# Side-chain swaps in a minibinder for peptide methionine sulfoxide reductase

The target is a protein from Alphaproteobacteria annotated as peptide methionine sulfoxide reductase; the sequence used here may be just one domain of it.

Target sequence: MSDRVEAFLAGLGRLPKGYSEGNHAGRRYGVTLAGSGDGRRRWLYAEELGGSGRISCNIYLDREGKALLRPCEMPLDKVIDFVLGFRAG

The site is a surface of β-strands and their adjoining loops, and the binder is a helical protein of 74 residues.

Starting binder sequence: RRMAEVLDKFFSKIAEAIDETGGDFEKVKKVFKKEMKKALSKLPKKDRKHAKRMLDLQLKNLPDYIELYLEYKQ

Computed backbone of the complex, before any changes:
């Protein structure tokens, strides 16, 4: 999962802070990325427009730069798959 | 831009509350609810439902957030 987590973090880093929209798996999502100014605490939230899909995950970086991913009431793989397949626009 | 600015201020206020109270859940929860109302009022009407749903979910997750904030702020 280290390679998938690295890809996740890279994908997260390409998202603008604040609200944006895009597609995942043929469905439309509204996505919000929030975070601290230093980037060590981030929060990803997404919801399907016109549906019930939802993504929520807090992302923390420790002092060594390791990421801890904490999904909110959902499996981690669901969050990672979302970010890897999400296309903004 | 408005959403990002509003959320930045929101999370800064929550961080302040955690630092000032030593992570007291009931005190931080009270601040969270107060700041959530302020944040929502600063957003255009079209954004408020989305923002409320995301903030309600983080409120539900608040104990975990406080714990990790305190662990990771060092």
């Amino acid at each position: 999962m280290s390679d998938r987590v690295e890809a996740f973090l890279a994908g997260l880093g390409r998202l603008p802070k604040g609200y944006s929209e895009g597609n995942h798996a043929g469905r439309r999502y509204g996505v919000t990325l929030a975070g601290s100014g230093d980037g060590r605490r981030r929060w990803l939230y997404a919801e399907e427009l016109g549906g019930s899909g939802r993504i929520s995950c807090n992302i923390y970086l420790d002092r060594e730069g390791k990421a801890l991913l904490r999904p909110c009431e959902m499996p981690l793989d669901k969050v990672i798959d979302f970010v890897l397949g999400f296309r903004a626009g | 831009r408005r959403m990002a600015e509003v959320l930045d201020k929101f999370f800064s206020k929550i961080a302040e509350a955690i630092d000032e109270t030593g992570g007291d859940f009931e005190k931080v929860k009270k601040v969270f609810k107060k700041e959530m109302k302020k944040a929502l009022s600063k957003l255009p009407k079209k954004d408020r439902k989305h923002a409320k749903r995301m903030l309600d979910l983080q409120l539900k997750n608040l104990p975990d957030y406080i714990e990790l904030y305190l662990e990771y702020k060092q």

The target's strands display aromatic residues, including W43, Y45 and Y60, among charged ones such as R41, E47 and R70. A neighboring loop carries C72, E73 and M74. The binder meets this surface mainly through helix 3, with support from helix 1.

All structures and outcomes here are computed, and none is measured. Each variant makes one swap in the reference, meaning the best design so far, and is compared with it. Swaps always name binder positions.

## 1. L57F

Binder L57, in helix 3, rests against target Y45. What happens when an aromatic ring takes its place?

Prediction: This variant is far more likely to bind, by the model, and becomes the reference. F57 keeps target Y45 and also reaches R54, S56, C72 and E73, while binder N61 gains a hydrogen bond to target E73. The broader side chain probably fills space that leucine leaves open, outweighing some lost helix 1 contacts.

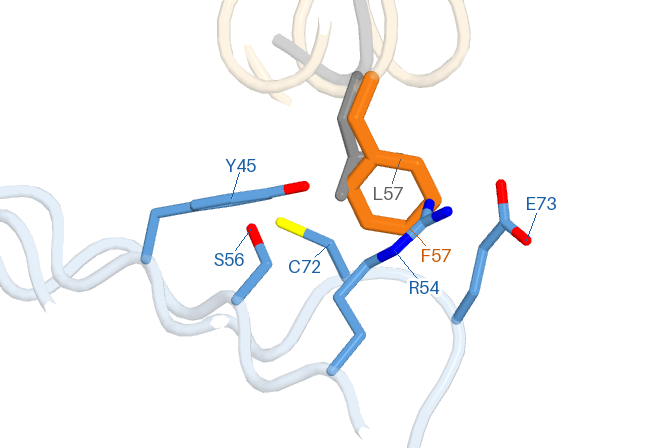
L57F with target Y45, R54, S56, C72 and E73, showing the old side chain in gray, the new one in orange and target residues in blue. These views use one predicted model apiece and draw its polar contacts as dashes; only those that persist from model to model count as bonds in the text.

## 2. L55Y

Binder L55, also in helix 3, lies against target W43. How does tyrosine fare beside that tryptophan?

Prediction: The calculation strongly disfavors it, so L55 stays. The tyrosine only grazes W43, and binder F57, K60 and N61 lose contacts with target E73. Its bulk may shift the helix away from that loop.

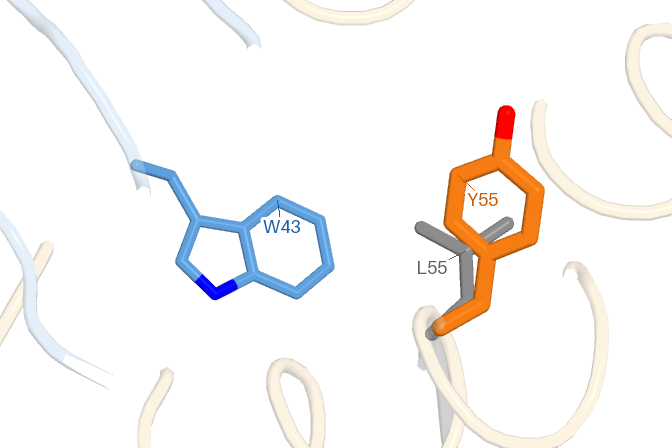
L55Y beside target W43.

## 3. M3L

In helix 1, binder M3 makes only faint contact with target G18, Y19 and T32. Does a branched leucine change anything?

Prediction: Modelled affinity is about the same, and M3 is retained. Leucine settles against target T32, but this small hydrophobic contact seems to add little.

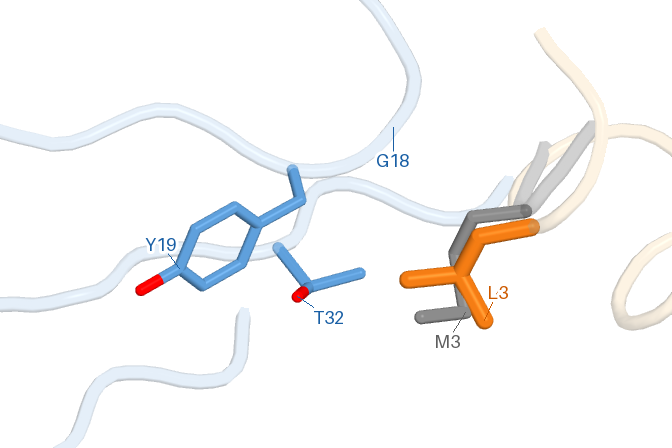
M3L with target G18, Y19 and T32.

## 4. K73Y

Binder K73, at the end of helix 3, just brushes target R63. What follows from trading its positive charge for a tyrosine ring?

Prediction: The swap is expected to reduce affinity greatly and is dropped. Y73 lies against target R40 and R41, but binder K60 and N61 lose contacts with target E73. New contacts at the helix tip may come at the expense of the fit farther along.

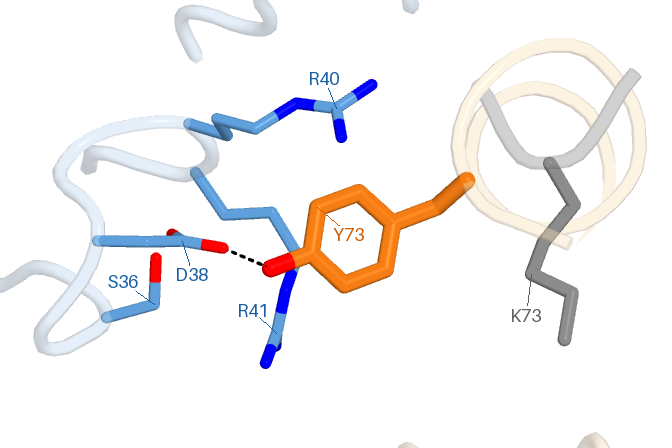
K73Y near target S36, D38, R40 and R41.

## 5. L68V

Binder L68, in helix 3, sits in a patch formed by target N58, Y60, R70 and the target's own L68. What does the smaller valine do here?

Prediction: Computed affinity is much lower, so leucine remains. Valine still touches target Y60 and L68 but no longer N58 or R70, probably because it is too short. Binder F57 and N61 also lose their contacts with target E73.

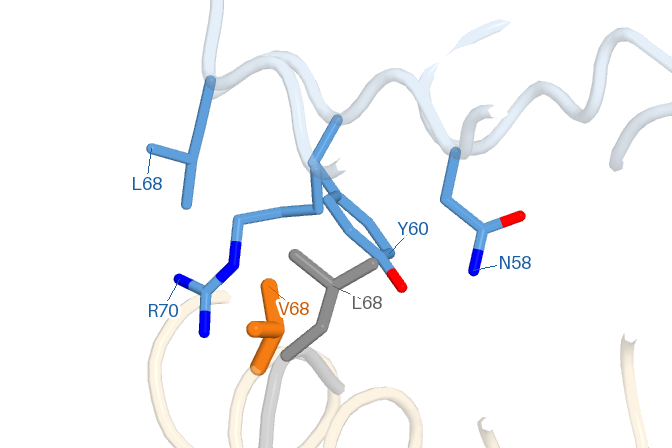
Binder L68V among target N58, Y60, L68 and R70.

## 6. R1N

Binder R1, in the loop at the start of the chain, has no lasting contact with the target. Does a neutral asparagine make a difference?

Prediction: The computed effect is positive, and the reference is now R1N/L57F. N1 only skims target K17, G18 and Y19. Elsewhere, binder F57 gains target M74, while some contacts with target K17 and W43 disappear. Removing a positive charge near K17 might help, but the contacts offer no clear explanation.

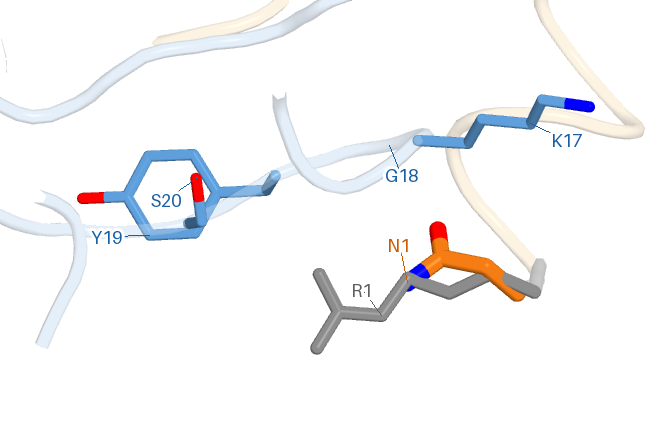
R1N near target K17, G18, Y19 and S20.

## 7. D8E

Binder D8, in helix 1, lightly touches target G35, S36 and G37. What if the same charge sits on a longer side chain?

Prediction: The calculation has no real preference, so D8 stays. Glutamate contacts target S36 and hydrogen-bonds to the backbone of G37. That bond may do little more than replace one to water.

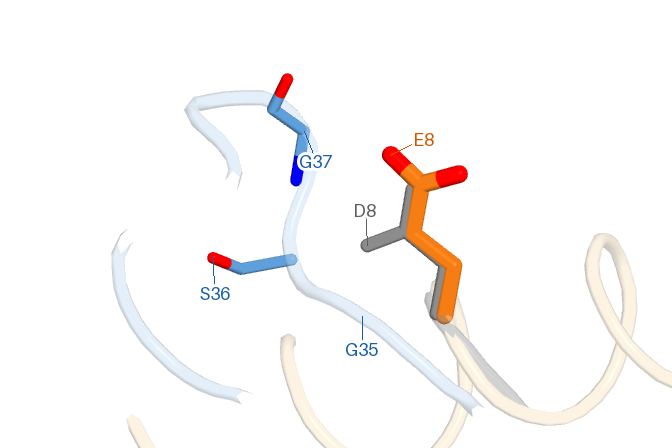
D8E alongside target G35, S36 and G37.

## 8. L68I

Binder L68 still spans target N58, Y60, L68 and R70. How does isoleucine, equal in size but differently branched, compare?

Prediction: The variant is about as likely to bind, by the model, and is not adopted. Isoleucine touches the same target residues, suggesting that covering the patch matters more than where the side chain branches.

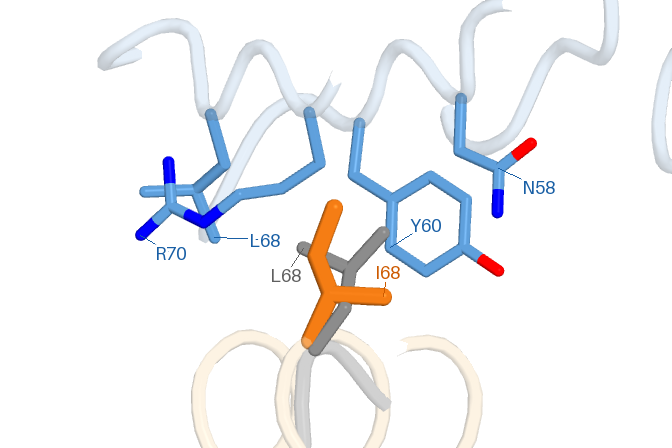
Binder L68I with target N58, Y60, L68 and R70.

## 9. F57E

In the current reference, binder F57 nestles against target S56, E73 and M74. What does a negatively charged glutamate do in its place?

Prediction: The modelled effect is strongly negative, and F57 is kept. Glutamate contacts target Y45 instead, and target E73 loses its salt bridge to binder K60 and its hydrogen bond to binder N61. Loss of the ring's nonpolar surface and repulsion from E73 are both plausible causes.

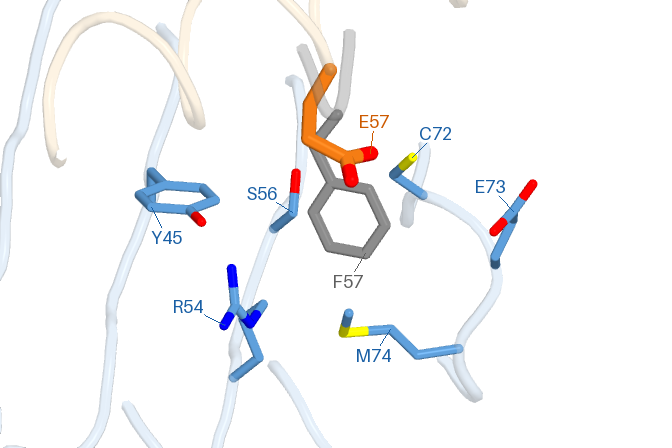
F57E with target Y45, R54, S56, C72, E73 and M74.

## 10. L7P

Binder L7, within helix 1, leans on target A34. How does proline fare at this position?

Prediction: This variant is much less likely to bind, by the model, so L7 remains. Proline still touches A34, but binder F57 loses target E73 and M74. Proline lacks the backbone NH that a helical hydrogen bond needs, so it probably distorts helix 1 and alters how the whole binder sits.

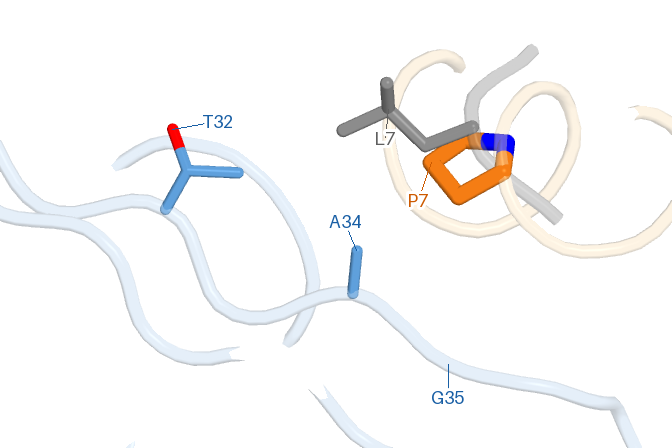
L7P beside target T32, A34 and G35.

## 11. R53H

Binder R53, in helix 3, lies along target Y45 and forms a salt bridge with E47. What changes with histidine?

Prediction: Expected affinity is far lower, and arginine stays. Histidine touches and hydrogen-bonds to target E47, but the salt bridge and the Y45 contact are gone. Being shorter and mostly neutral, it likely cannot supply arginine's combination of reach and charge.

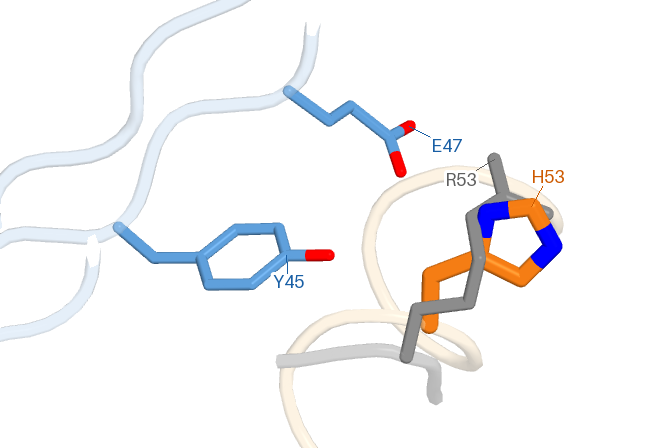
R53H with target Y45 and E47.

## 12. Y69L

Binder Y69, late in helix 3, rests on target R41. What is the effect of an aliphatic leucine here?

Prediction: The swap is heavily disfavored by the calculation and is set aside. Leucine loses R41 and makes only glancing contact with target Y60. An aromatic face can interact well with arginine's flat, charged end, which may explain the preference for tyrosine.

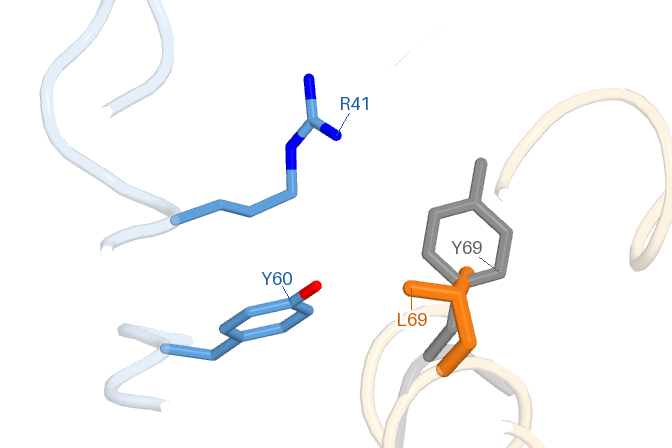
Y69L near target R41 and Y60.

## 13. F11W

Binder F11, in helix 1, meets target W43. What happens when its ring grows into tryptophan's indole?

Prediction: The swap is expected to reduce affinity sharply, so F11 is retained. W11 still meets W43, while binder Y65 gains contacts with target W43 and Y60, and binder F57 loses target M74. The larger ring may crowd its surroundings, though these contacts do not explain so large a drop.

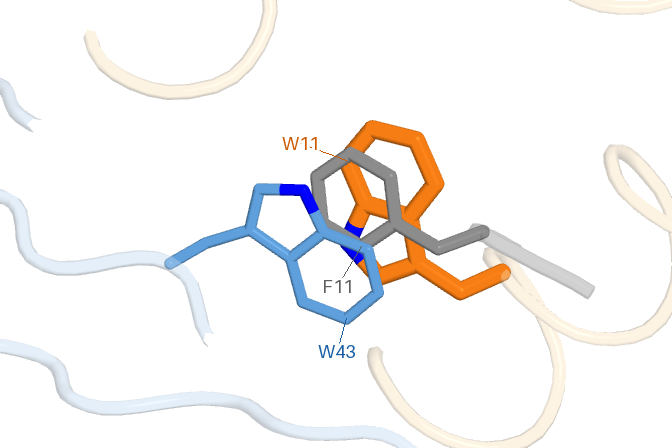
F11W beside target W43.

## 14. Y72F

Near the end of helix 3, binder Y72 contacts target R40, R41, Y60 and L61. Does removing its hydroxyl matter?

Prediction: Computed affinity is essentially unchanged, and the reference keeps Y72. Phenylalanine has the same target neighbors, so the ring appears to do the work.

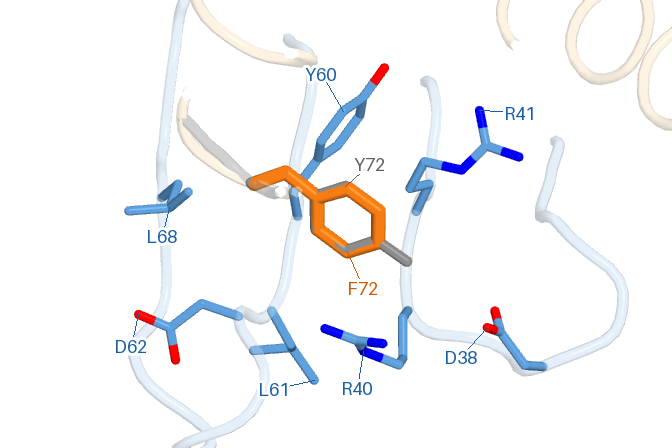
Y72F among target D38, R40, R41, Y60, L61, D62 and L68.

## 15. L68M

Consider binder L68 again, set against target N58, Y60, L68 and R70. How does a flexible, unbranched methionine compare?

Prediction: The modelled effect is neutral, so leucine stays. Methionine covers the same patch, as isoleucine does. The position seems to accept several nonpolar shapes, provided they are large enough.

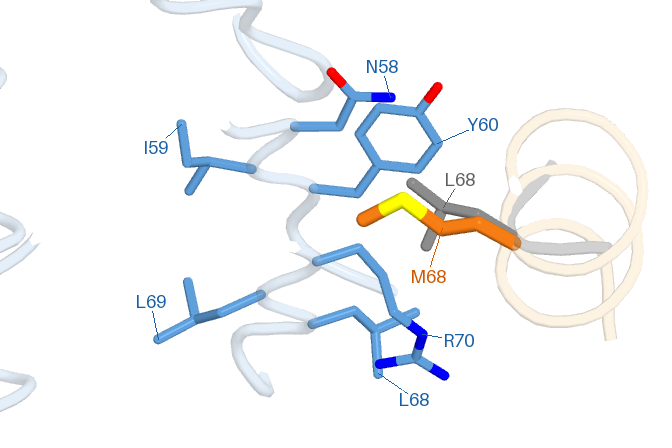
Binder L68M with target N58, I59, Y60, L68, L69 and R70.

## 16. Y65E

Binder Y65, in helix 3, is in loose contact with target R41, W43, N58 and Y60. What comes of putting glutamate among them?

Prediction: The calculation rates the two about equally, and Y65 remains. Glutamate forms hydrogen bonds to target W43, N58 and Y60. The cost of stripping water from its carboxylate may cancel what those bonds provide.

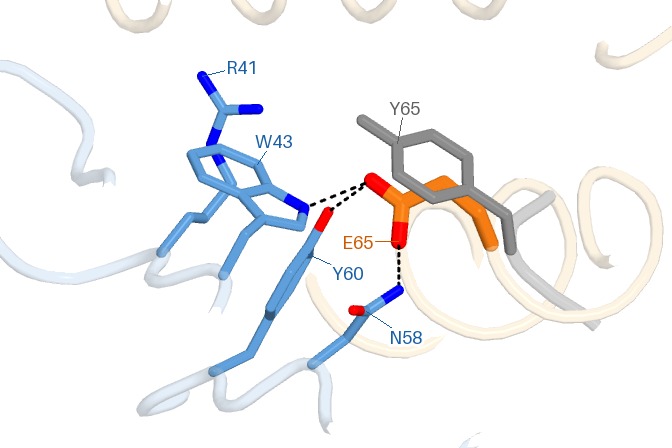
Y65E among target R41, W43, N58 and Y60.

## 17. A15G

Binder A15, in helix 1, scarcely reaches target R41. What if glycine removes its methyl group?

Prediction: Expected affinity holds about level, and the swap is not carried forward. Glycine makes no persistent target contact. Binder Y65 gains a hydrogen bond to target Y60, while binder Y69 loses target R41 and binder Y72 loses target L61, changes that may offset one another.

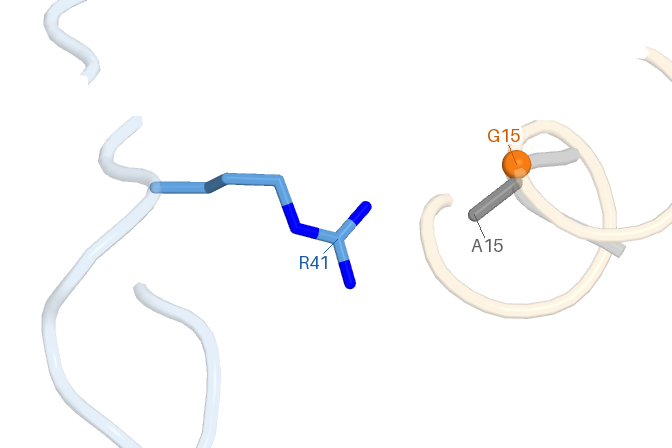
A15G near target R41.

## 18. L68R

The patch around binder L68 mixes polar and nonpolar target residues: N58, Y60, L68 and R70. How does a long, positively charged arginine fare there?

Prediction: Modelled affinity is lower, so leucine is kept. Arginine retains target Y60 and L68 but loses N58 and brings its charge close to R70. Binder F57 and N61 also lose target E73. Its hydrocarbon stem probably stands in partly for leucine, while its tip is repelled by R70.

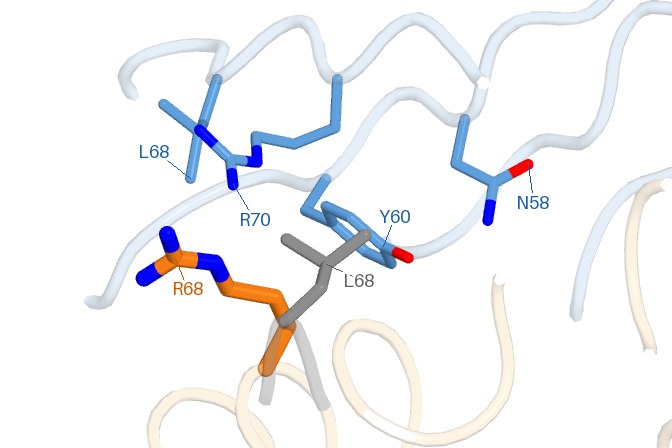
Binder L68R with target N58, Y60, L68 and R70.

## The final design and what the target asks of a binder

The best design overall is R1N/L57F. Its predicted affinity is much higher than that of the start, and its interface is modelled with confidence.

Final binder sequence: NRMAEVLDKFFSKIAEAIDETGGDFEKVKKVFKKEMKKALSKLPKKDRKHAKRMLDFQLKNLPDYIELYLEYKQ

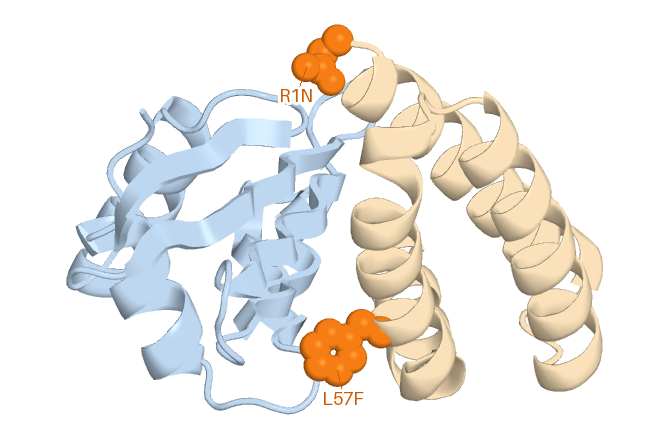
The whole final complex, with the target in pale blue, the binder in pale orange and the side chains changed by R1N/L57F as orange spheres.

Helix 3 carries most of the modelled interface. Binder H50 hydrogen-bonds to target T32 and E47, binder M54 lies against target T32, W43 and Y45, and binder Q58 hydrogen-bonds to target N58. Binder K60 and N61 hold target E73, and binder E71 pairs with target R70. No swap tests these positions directly.

Among the binder positions tested, the predictions favor phenylalanine at 57, against target S56, E73 and M74, and arginine at 53, opposite target E47. They favor leucine, isoleucine or methionine at 68, tyrosine at 69, and either tyrosine or phenylalanine at 72. Leucine at 7 and phenylalanine at 11 provide support from helix 1, and asparagine is preferred to arginine at 1.

The predictions disfavor like charges near target E73 or R70, an undersized side chain at binder position 68, proline at 7, and bulkier aromatic replacements at 11, 55 and 73. Many disfavored variants lose contacts with target E73 even when the swap lies far away, whereas new hydrogen bonds from binder positions 8 and 65 bring no clear gain. Overall, the calculation favors well-fitted nonpolar side chains and complementary charges that leave the contacts around target E73 intact.